# Side-chain replacements in a nanobody against a Methylocystis TfoX domain protein

The target was a TfoX N-terminal domain-containing protein from Methylocystis, or possibly one domain of it: MASDPALVERLRSILANHPHVEARRMFGGVCFTLNGNMCVGVHNKNLILRVGETRAEELLTREGVMPMDLTGKVMKGRATILPEAIRTDAQLTSYTQFAVDFVETLSPK

The starting binder was a 125-residue nanobody (VHH): QLQLQESGPGLVKPSETLSLTCTVSGGSIGERYVLDGWIRQPPGKGLEWIGHISSSGYPRYNPSLENRVTISVDTSKNQFSLKLSSVTAADTAVYYCARREPYYSGGVGLRIKYRGQGTLVTVSS

Predicted starting complex, target first:
């Protein structure tokens, strides 16, 4: 399994009260969708966020944040959060909320 | 092929503002997913990060300096700048402009890939 089970369970707990969130296995890891749109995910020990291009550029200025690059090309509007930046549940919740806020603006699928 | 070159005065009086410009050639400061910024090395000491700025203009500064530092971008001249106010002798250092780019091993995220030659700025009466 290419996703950290502990991080998956932390995310499941944080998202438990959000309506229309569903977990899927994708990309060798776990992805949580909101209204059918990819929202957050786990790849190895890293948190993957869908936050939109503007927020992704802002988040990149922070320690422990990288562009998402799964195929040698950067995926616009996404960010990779390294484990050292989400050690506490408060940090994880804060990063996750950026993705929830963005994806809630998207049309449901 | 990307090159960074510092320019600005080498001597600044105490209490005044240190002002440097970095000119980018062989590339663009509007390139996404990079951070352009400044580091310095005081005589006999290690490197100190000053701050950086994203292509969208969002800056982040070393907390120890943030009350005195401004980093700005001028896309029309392909330049970015440093202003450090109220300088003292402690601000004497070699100043480098630098570009951080993604690096997917080693845990930090964006790491310096390009750095200028450096310019000595002396703060003296």
């Amino acid at each position: 399994m290419a996703s950290d089970p502990a991080l998956v369970e932390r995310l499941r707990s944080i998202l438990a009260n959000h309506p229309h969130v569903e977990a899927r296995r994708m990309f060798g890891g776990v992805c949580f969708t909101l209204n059918g749109n990819m929202c957050v995910g786990v790849h190895n020990k890293n948190l993957i966020l869908r936050v939109g291009e503007t927020r992704a550029e802002e988040l990149l200025t922070r320690e422990g944040v990288m562009p998402m690059d799964l195929t040698g090309k950067v995926m616009k509007g996404r960010a990779t959060i390294l484990p050292e930046a989400i050690r506490t549940d408060a940090q994880l919740t804060s990063y996750t909320q950026f993705a929830v806020d963005f994806v809630e603006t998207l049309s449901p699928k | 092929q990307l090159q960074l070159q510092e320019s600005g005065p080498g001597l600044v009086k105490p209490s005044e503002t240190l002002s440097l410009t970095c000119t980018v050639s062989g590339g663009s400061i509007g390139e996404r997913y990079v951070l352009d910024g400044w580091i310095r090395q005081p005589p006999g000491k290690g490197l100190e990060w000053i701050g950086h700025i994203s292509s969208s203009g969002y800056p982040r500064y070393n907390p120890s300096l943030e009350n005195r530092v401004t980093i700005s971008v001028d896309t029309s001249k392909n330049q970015f700048s440093l202003k450090l106010s109220s300088v003292t002798a402690a601000d004497t250092a070699v100043y480098y402009c630098a570009r951080r780019e993604p690096y997917y091993s080693g845990g930090v995220g964006l790491r310096i890939k390009y750095r200028g030659q450096g310019t000595l700025v002396t703060v003296s009466s």

All structures and binding effects described here were predicted, and none was measured. Residues are numbered sequentially along each chain, not by an antibody scheme.

The target's site had two parts. A helix presented acidic Glu53, Glu57 and Glu58 alongside Thr54, Leu60 and Thr61. Neighbouring loops mixed nonpolar Val65, Met66, Pro67, Val74 and Leu82 with charged Arg62, Glu63, Asp69 and Lys76.

All three of the nanobody's binding loops, or CDRs, touched this site at the start. In CDR1, Arg32 paired with target Glu57, Tyr33 lay against target Pro67 and Val74, and Leu35 met target Thr61. In CDR2, His52 and Arg60 hydrogen-bonded to target Thr61, and Tyr58 to target Glu58. In CDR3, Pro102 rested on target Pro67, Tyr104 on target Met66 and Asp69, and Leu110 on target Leu60. Each candidate was made by replacing binder residues in the best design so far, and was compared with that design.

Candidate 1. With Ser56→Arg and Arg100→Lys, the predicted grip on the target was tighter than before. In CDR2, Ser56 had only grazed target Glu57, whereas the longer arginine lay against it. Position 100, in CDR3, kept no lasting contact as either residue. A positive side chain plausibly suited the acidic helix, but this pairing could not show which replacement mattered. Both were carried forward.

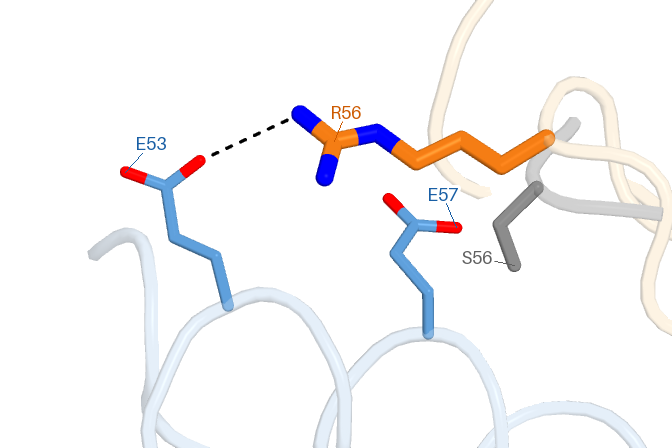
Ser56→Arg is shown with the old side chain in gray, the new one in orange, and target Glu53 and Glu57 in blue. Throughout, dashed lines are the polar contacts of just the one model drawn; the description keeps to bonds found in a majority of the models.

Candidate 2. The call for Arg60→Asn was that predicted binding went sharply down. Arg60 had hydrogen-bonded to both the backbone and side chain of target Thr61, and had pressed against that residue and target Arg62 despite the latter's like charge. The variant could not be placed reliably on the target. Asparagine can form hydrogen bonds, but probably could not reproduce the arrangement that arginine made.

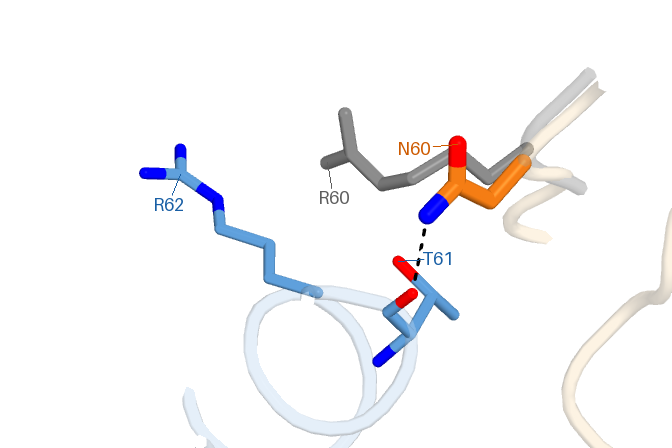
Arg60→Asn is shown beside target Thr61 and Arg62.

Candidate 3. With Leu35→Met, the binder's computed affinity for the target fell. Leu35 in CDR1 had nestled against Leu60 and Thr61 on the target helix, and no dependable pose emerged with methionine. Both side chains are nonpolar, so the loss suggested that leucine's branched shape fitted better than a flexible, unbranched chain.

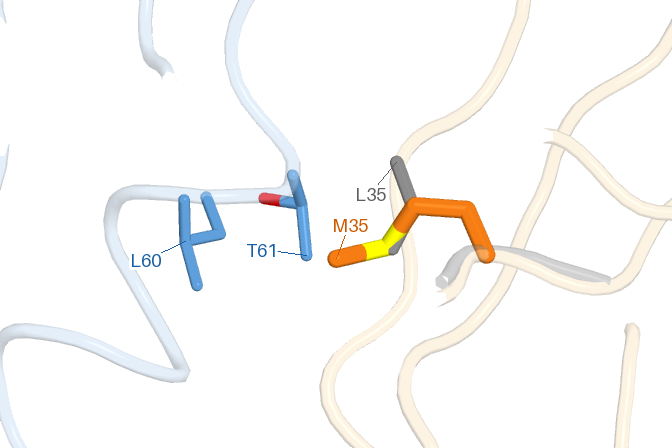
Leu35→Met is shown with target Leu60 and Thr61.

Candidate 4. The variant carrying His52→Thr and Tyr104→Leu had a far looser predicted grip. His52 in CDR2 had touched target Thr61 and hydrogen-bonded to its backbone, while Tyr104 in CDR3 had covered target Met66 and Asp69. The new complex was too uncertain to interpret. Each replacement removed a ring from a different part of the interface, and either or both could have been responsible.

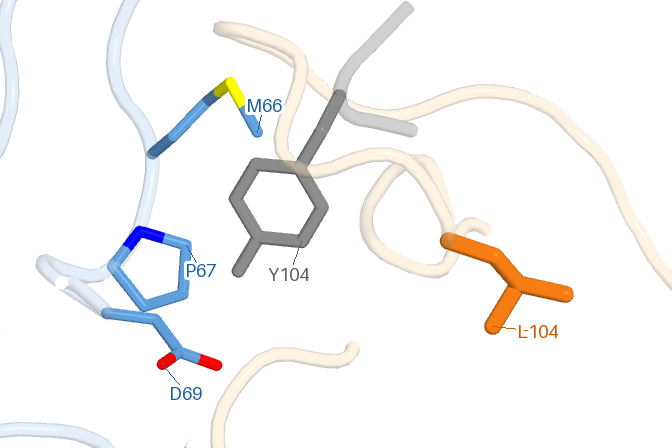
Tyr104→Leu is laid onto the earlier design's pose, near target Met66, Pro67 and Asp69.

Candidate 5. For Arg60→Gln, the prediction was that binding went far down. No trustworthy pose showed what became of the hydrogen bonds to target Thr61. Glutamine reaches farther than asparagine, yet it too fared badly, which suggested that this CDR2 position depended on arginine's full length or its charged guanidinium tip.

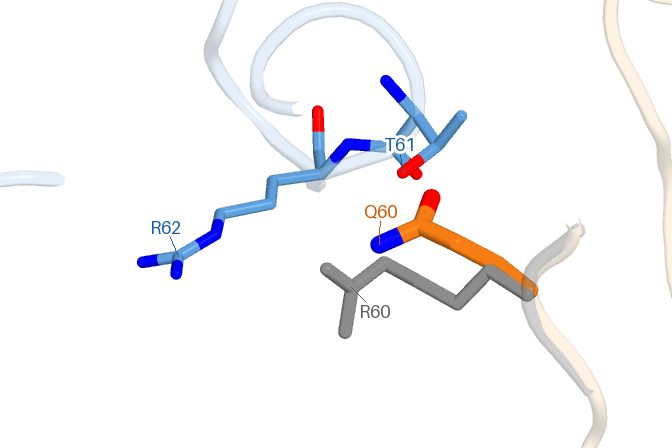
Arg60→Gln is overlaid on the earlier design's pose, with target Thr61 and Arg62.

Candidate 6. With Arg32→Phe, modelled affinity fell steeply. In the best design so far, Arg32 in CDR1 formed salt bridges with target Glu53 and Glu57, although it also sat near positively charged target Lys76. The variant's placement was unresolved. An uncharged ring cannot pair with carboxylates, so the loss of those bridges was the likely cause.

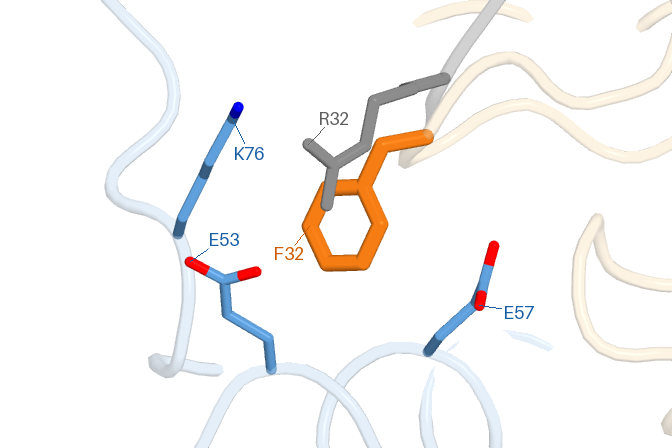
Arg32→Phe is shown among target Glu53, Glu57 and Lys76.

Candidate 7. After Tyr58→Phe and Glu101→Asp, the expected grip was much looser than before. Tyr58 in CDR2 had rested on target Glu57 and Glu58, while Glu101 in CDR3 had made no persistent target contact. Both replacements were chemically modest, removing a hydroxyl and shortening an acidic side chain, yet no reliable complex resulted. The contacts did not explain so large a loss or assign it to either change.

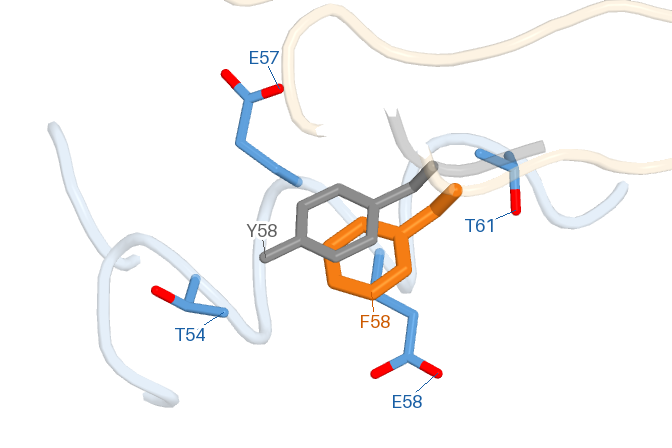
Tyr58→Phe is shown with target Thr54, Glu57, Glu58 and Thr61.

Candidate 8. The call for His52→Ser with Tyr103→Leu was a large drop in predicted binding. His52 had bonded to the backbone of target Thr61, whereas Tyr103 in CDR3 had merely brushed target Met66. The variant had no well-defined pose. Both candidates that put a small hydroxyl-bearing residue at binder position 52 had now fared badly, hinting that histidine's reach mattered, though neither tested that change alone.

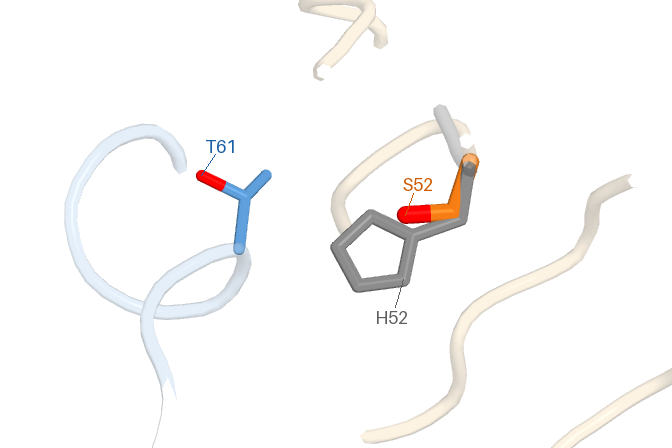
His52→Ser is laid onto the earlier design's pose, next to target Thr61.

Candidate 9. With Leu35→Asn and Tyr104→Phe, computed affinity fell a long way. The first replacement put a polar amide where leucine had met target Leu60 and Thr61. The second took the hydroxyl off the ring lying on target Met66 and Asp69. Burying an amide against a largely nonpolar patch is usually costly, but without a credible pose or a separate test, the blame could not be divided here.

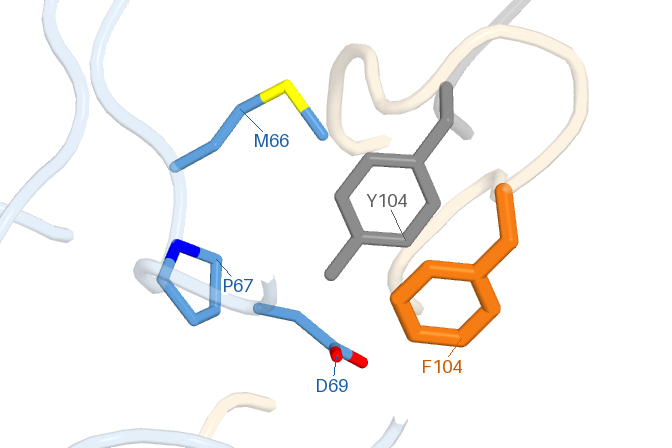
Tyr104→Phe is overlaid on the earlier design's pose, with target Met66, Pro67 and Asp69.

Candidate 10. The variant with Val34→Tyr and Pro102→Arg was predicted to hold the target far more loosely. Val34 in CDR1 had scarcely reached target Leu60, and Pro102 in CDR3 had sat against target Pro67. Where the new side chains went remained uncertain. Both were much larger, so crowding was possible, and losing proline might also have relaxed the shape of CDR3.

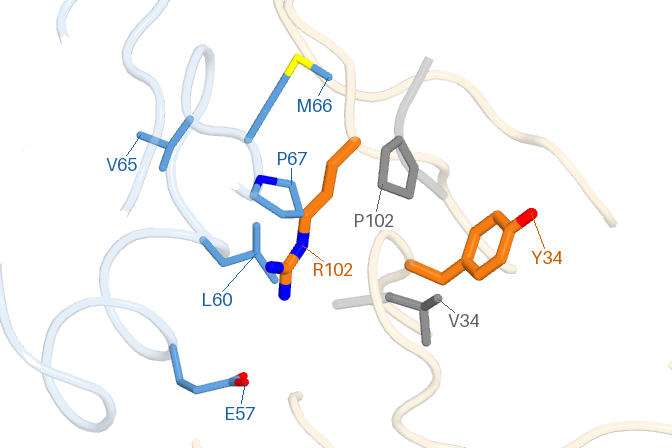
Pro102→Arg and Val34→Tyr are laid onto the earlier design's pose, with target Glu57, Leu60, Val65, Met66 and Pro67.

Candidate 11. For Tyr104→Phe alone, predicted binding was down. Phenylalanine still lay on target Met66 and Asp69, so the contacts did not account for the loss, though tyrosine's hydroxyl may have suited this partly polar surface. The setback was smaller than in candidate 9, implying that Leu35→Asn had added to the damage there.

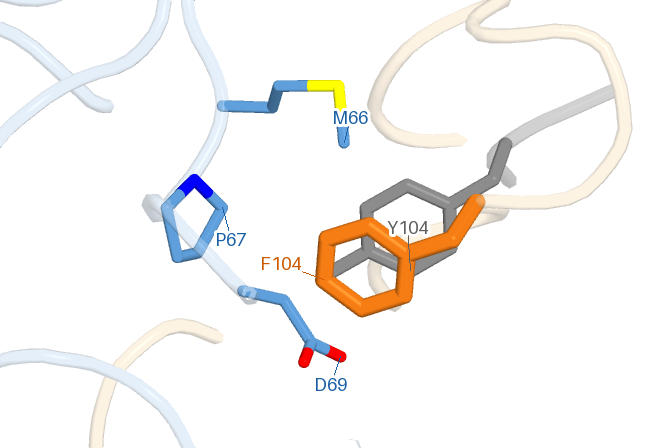
Tyr104→Phe is shown against target Met66, Pro67 and Asp69.

Candidate 12. With Gly109→Val, expected affinity dropped sharply. Gly109 in CDR3 had made only glancing contact with target Met66 and Leu82, and the valine variant could not be positioned with confidence. Glycine fits tight spaces and allows backbone angles that other residues resist, and either property could have mattered more than its own faint contacts.

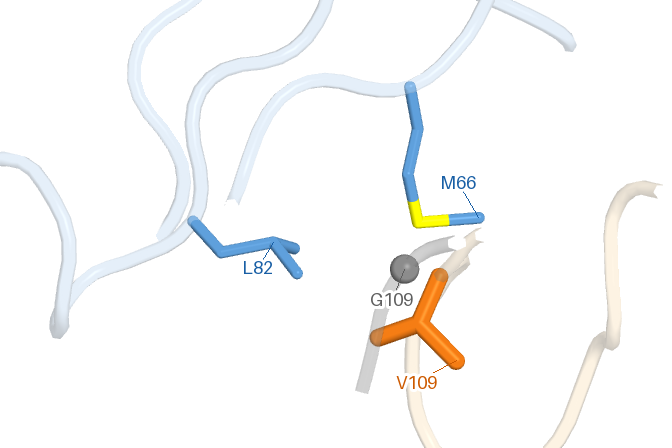
Gly109→Val is overlaid on the earlier design's pose, near target Met66 and Leu82.

Candidate 13. The Tyr58→Phe variant's modelled grip was tighter than before. The ring kept its contacts with target Glu57 and Glu58 and now also met target Thr54, perhaps because it settled more closely on the helix without the hydroxyl. This pointed to Glu101→Asp, alone or in combination, as the problem in candidate 7. Phe58 was carried forward with Arg56 and Lys100.

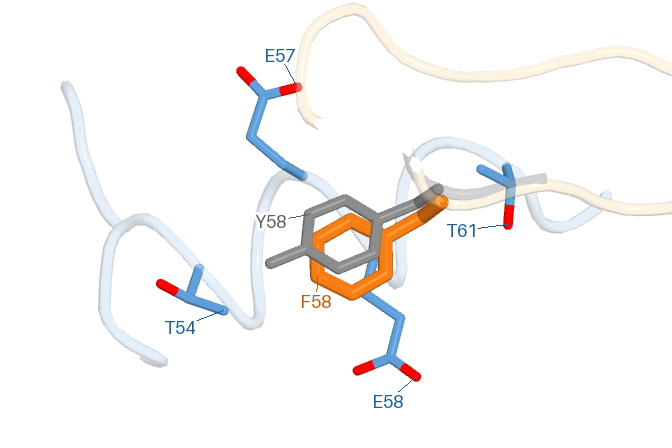
Tyr58→Phe is shown alongside target Thr54, Glu57, Glu58 and Thr61.

Candidate 14. The call for Arg32→Glu with Tyr104→His was that computed binding went far down. Where Arg32 had formed salt bridges with target Glu53 and Glu57, glutamate only skimmed target Glu57 and Lys76. His104 kept no stable contact, giving up tyrosine's hold on target Met66 and Asp69. Both regions thus lost contacts, and any attraction between binder Glu32 and target Lys76 apparently could not compensate.

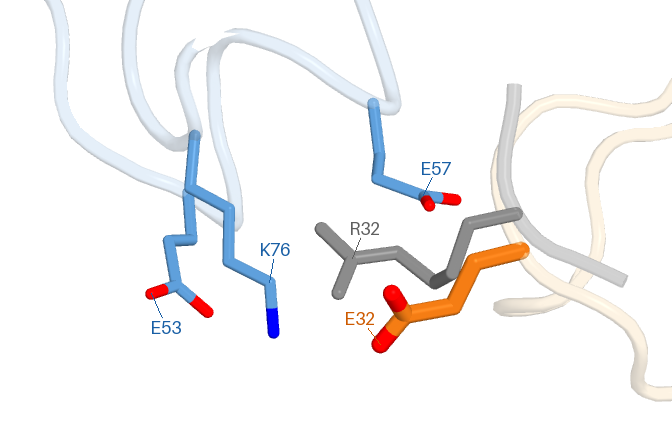
Arg32→Glu is shown with target Glu53, Glu57 and Lys76.

Candidate 15. With Arg60→Tyr, predicted affinity fell heavily. Tyrosine offered bulk and a hydroxyl, and it removed the like charge beside target Arg62, but it yielded no convincing pose. As with the two amides, the likeliest reading was that it could not recreate arginine's hydrogen bonding to target Thr61.

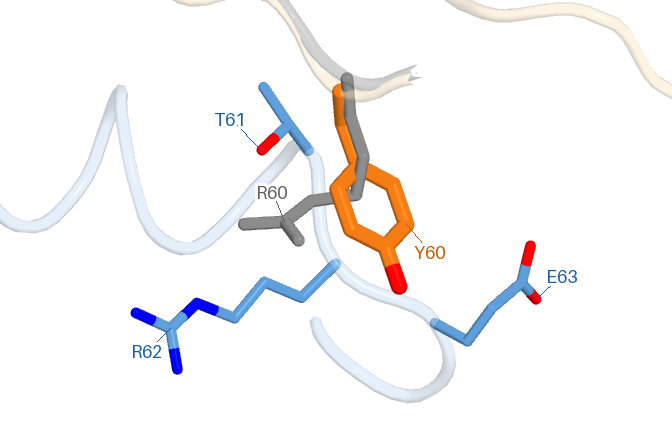
Arg60→Tyr is shown beside target Thr61, Arg62 and Glu63.

Candidate 16. The Gly107→Asn variant's predicted grip was tighter. Gly107 in CDR3 had lightly touched target Leu82 and Glu84, and asparagine made no consistent contact at all. The gains appeared elsewhere in the loop: Tyr104 hydrogen-bonded to the backbone of target Pro67, Val108 settled on target Leu82, and Arg111 formed a salt bridge with target Glu63. Asparagine may have favored a loop shape that presented those neighbours better. It was carried forward.

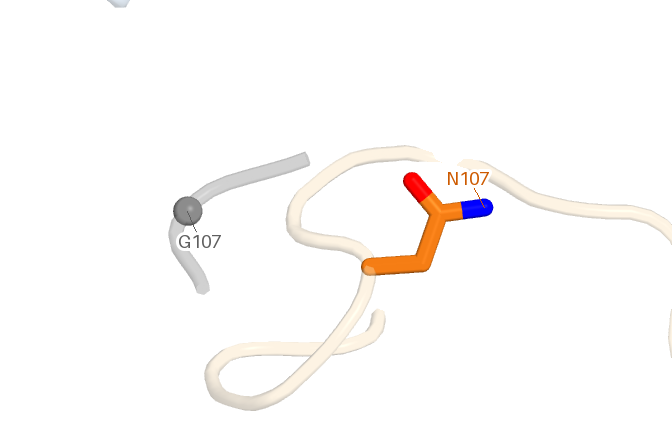
Gly107→Asn is shown with the old binder laid onto the new pose and no target residue close enough to draw.

Candidate 17. For Arg60→Gln with Leu110→Phe, modelled binding was down. Gln60 still touched target Thr61 but made no hydrogen bond to it, while Phe110 in CDR3 kept the contact with target Leu60 and added target Pro67. Elsewhere in the binder, Tyr33 reached target Leu60 and Arg56 gained a salt bridge with target Glu57, but Arg111 lost its bridge to target Glu63. The loss was milder than in candidate 5, although the parent design had also changed, so Phe110 could not be credited with softening it.

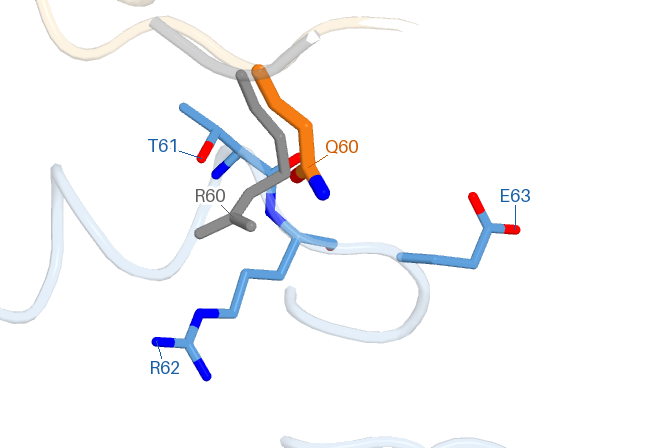
Arg60→Gln is shown with target Thr61, Arg62 and Glu63.

Candidate 18. With Gly109→Arg, computed affinity fell steeply. The arginine lay against target Met66, binder Val108 gained contacts with target Pro67 and Asp69, and binder Arg56 met target Thr54. However, binder Tyr33 and Pro102 both came off target Pro67, and binder Phe58 left target Glu57. Together with the valine result, this suggested that a bulky side chain here disturbed the wider fit, whatever new contacts it brought.

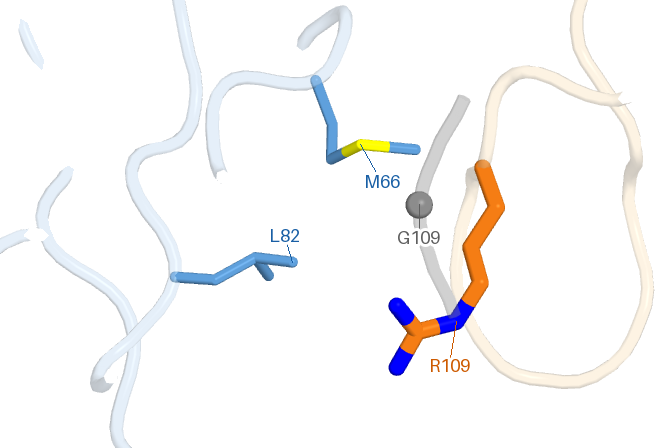
Gly109→Arg is shown near target Met66 and Leu82.

Candidate 19. The Arg56→Ser variant's predicted grip was about the same as before. Arg56 had by then formed a salt bridge with target Glu53 while resting on target Glu57. Serine lost the bridge but touched and hydrogen-bonded to target Glu57, and binder Arg60 gained a salt bridge with target Glu58. These exchanges may have balanced out, a further reason not to credit arginine alone for candidate 1. The best design so far kept Arg56.

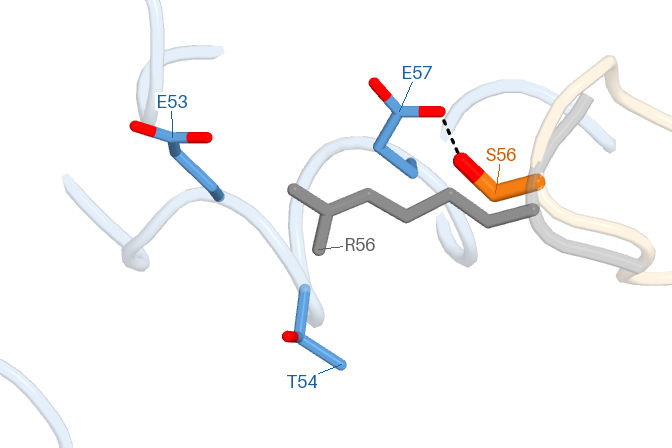
Arg56→Ser is shown with target Glu53, Thr54 and Glu57.

The best design overall was candidate 16, which carried Ser56→Arg, Tyr58→Phe, Arg100→Lys and Gly107→Asn. It was predicted to bind far better than the starting nanobody, and its interface was modelled with confidence.

Its sequence was: QLQLQESGPGLVKPSETLSLTCTVSGGSIGERYVLDGWIRQPPGKGLEWIGHISSRGFPRYNPSLENRVTISVDTSKNQFSLKLSSVTAADTAVYYCARKEPYYSGNVGLRIKYRGQGTLVTVSS

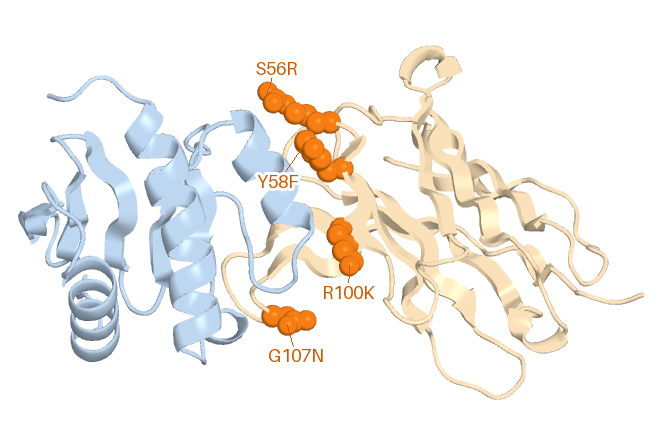
The whole final complex is shown with the target in pale blue, the binder in pale orange, and the side chains that differ from the start as orange spheres.

Along the target helix, the predictions favored a binder with arginine at position 32 to pair with target Glu53 and Glu57, and arginine at position 60 to hydrogen-bond with target Thr61. Every candidate that replaced either one fared worse, even though each sat near a positive target residue. The predictions also favored leucine at binder position 35 against target Leu60 and Thr61, and phenylalanine over tyrosine at binder position 58. Binder His52 appeared worth keeping for its bond to the backbone of target Thr61, though it was only tested in paired replacements. Binder position 56 accepted either arginine or serine.

Over the target's loops, the favored binder placed Tyr104 on target Met66 and Asp69, with Tyr33 and Pro102 on target Pro67. Binder Asn107 seemed to help indirectly, with Val108 meeting target Leu82 and Arg111 pairing with target Glu63. The predictions argued against giving up binder Gly109 for a bulky residue, removing the hydroxyl of binder Tyr104 and, less directly, shortening binder Glu101. Against this target, a CDR3 residue that made little contact was not necessarily free to change.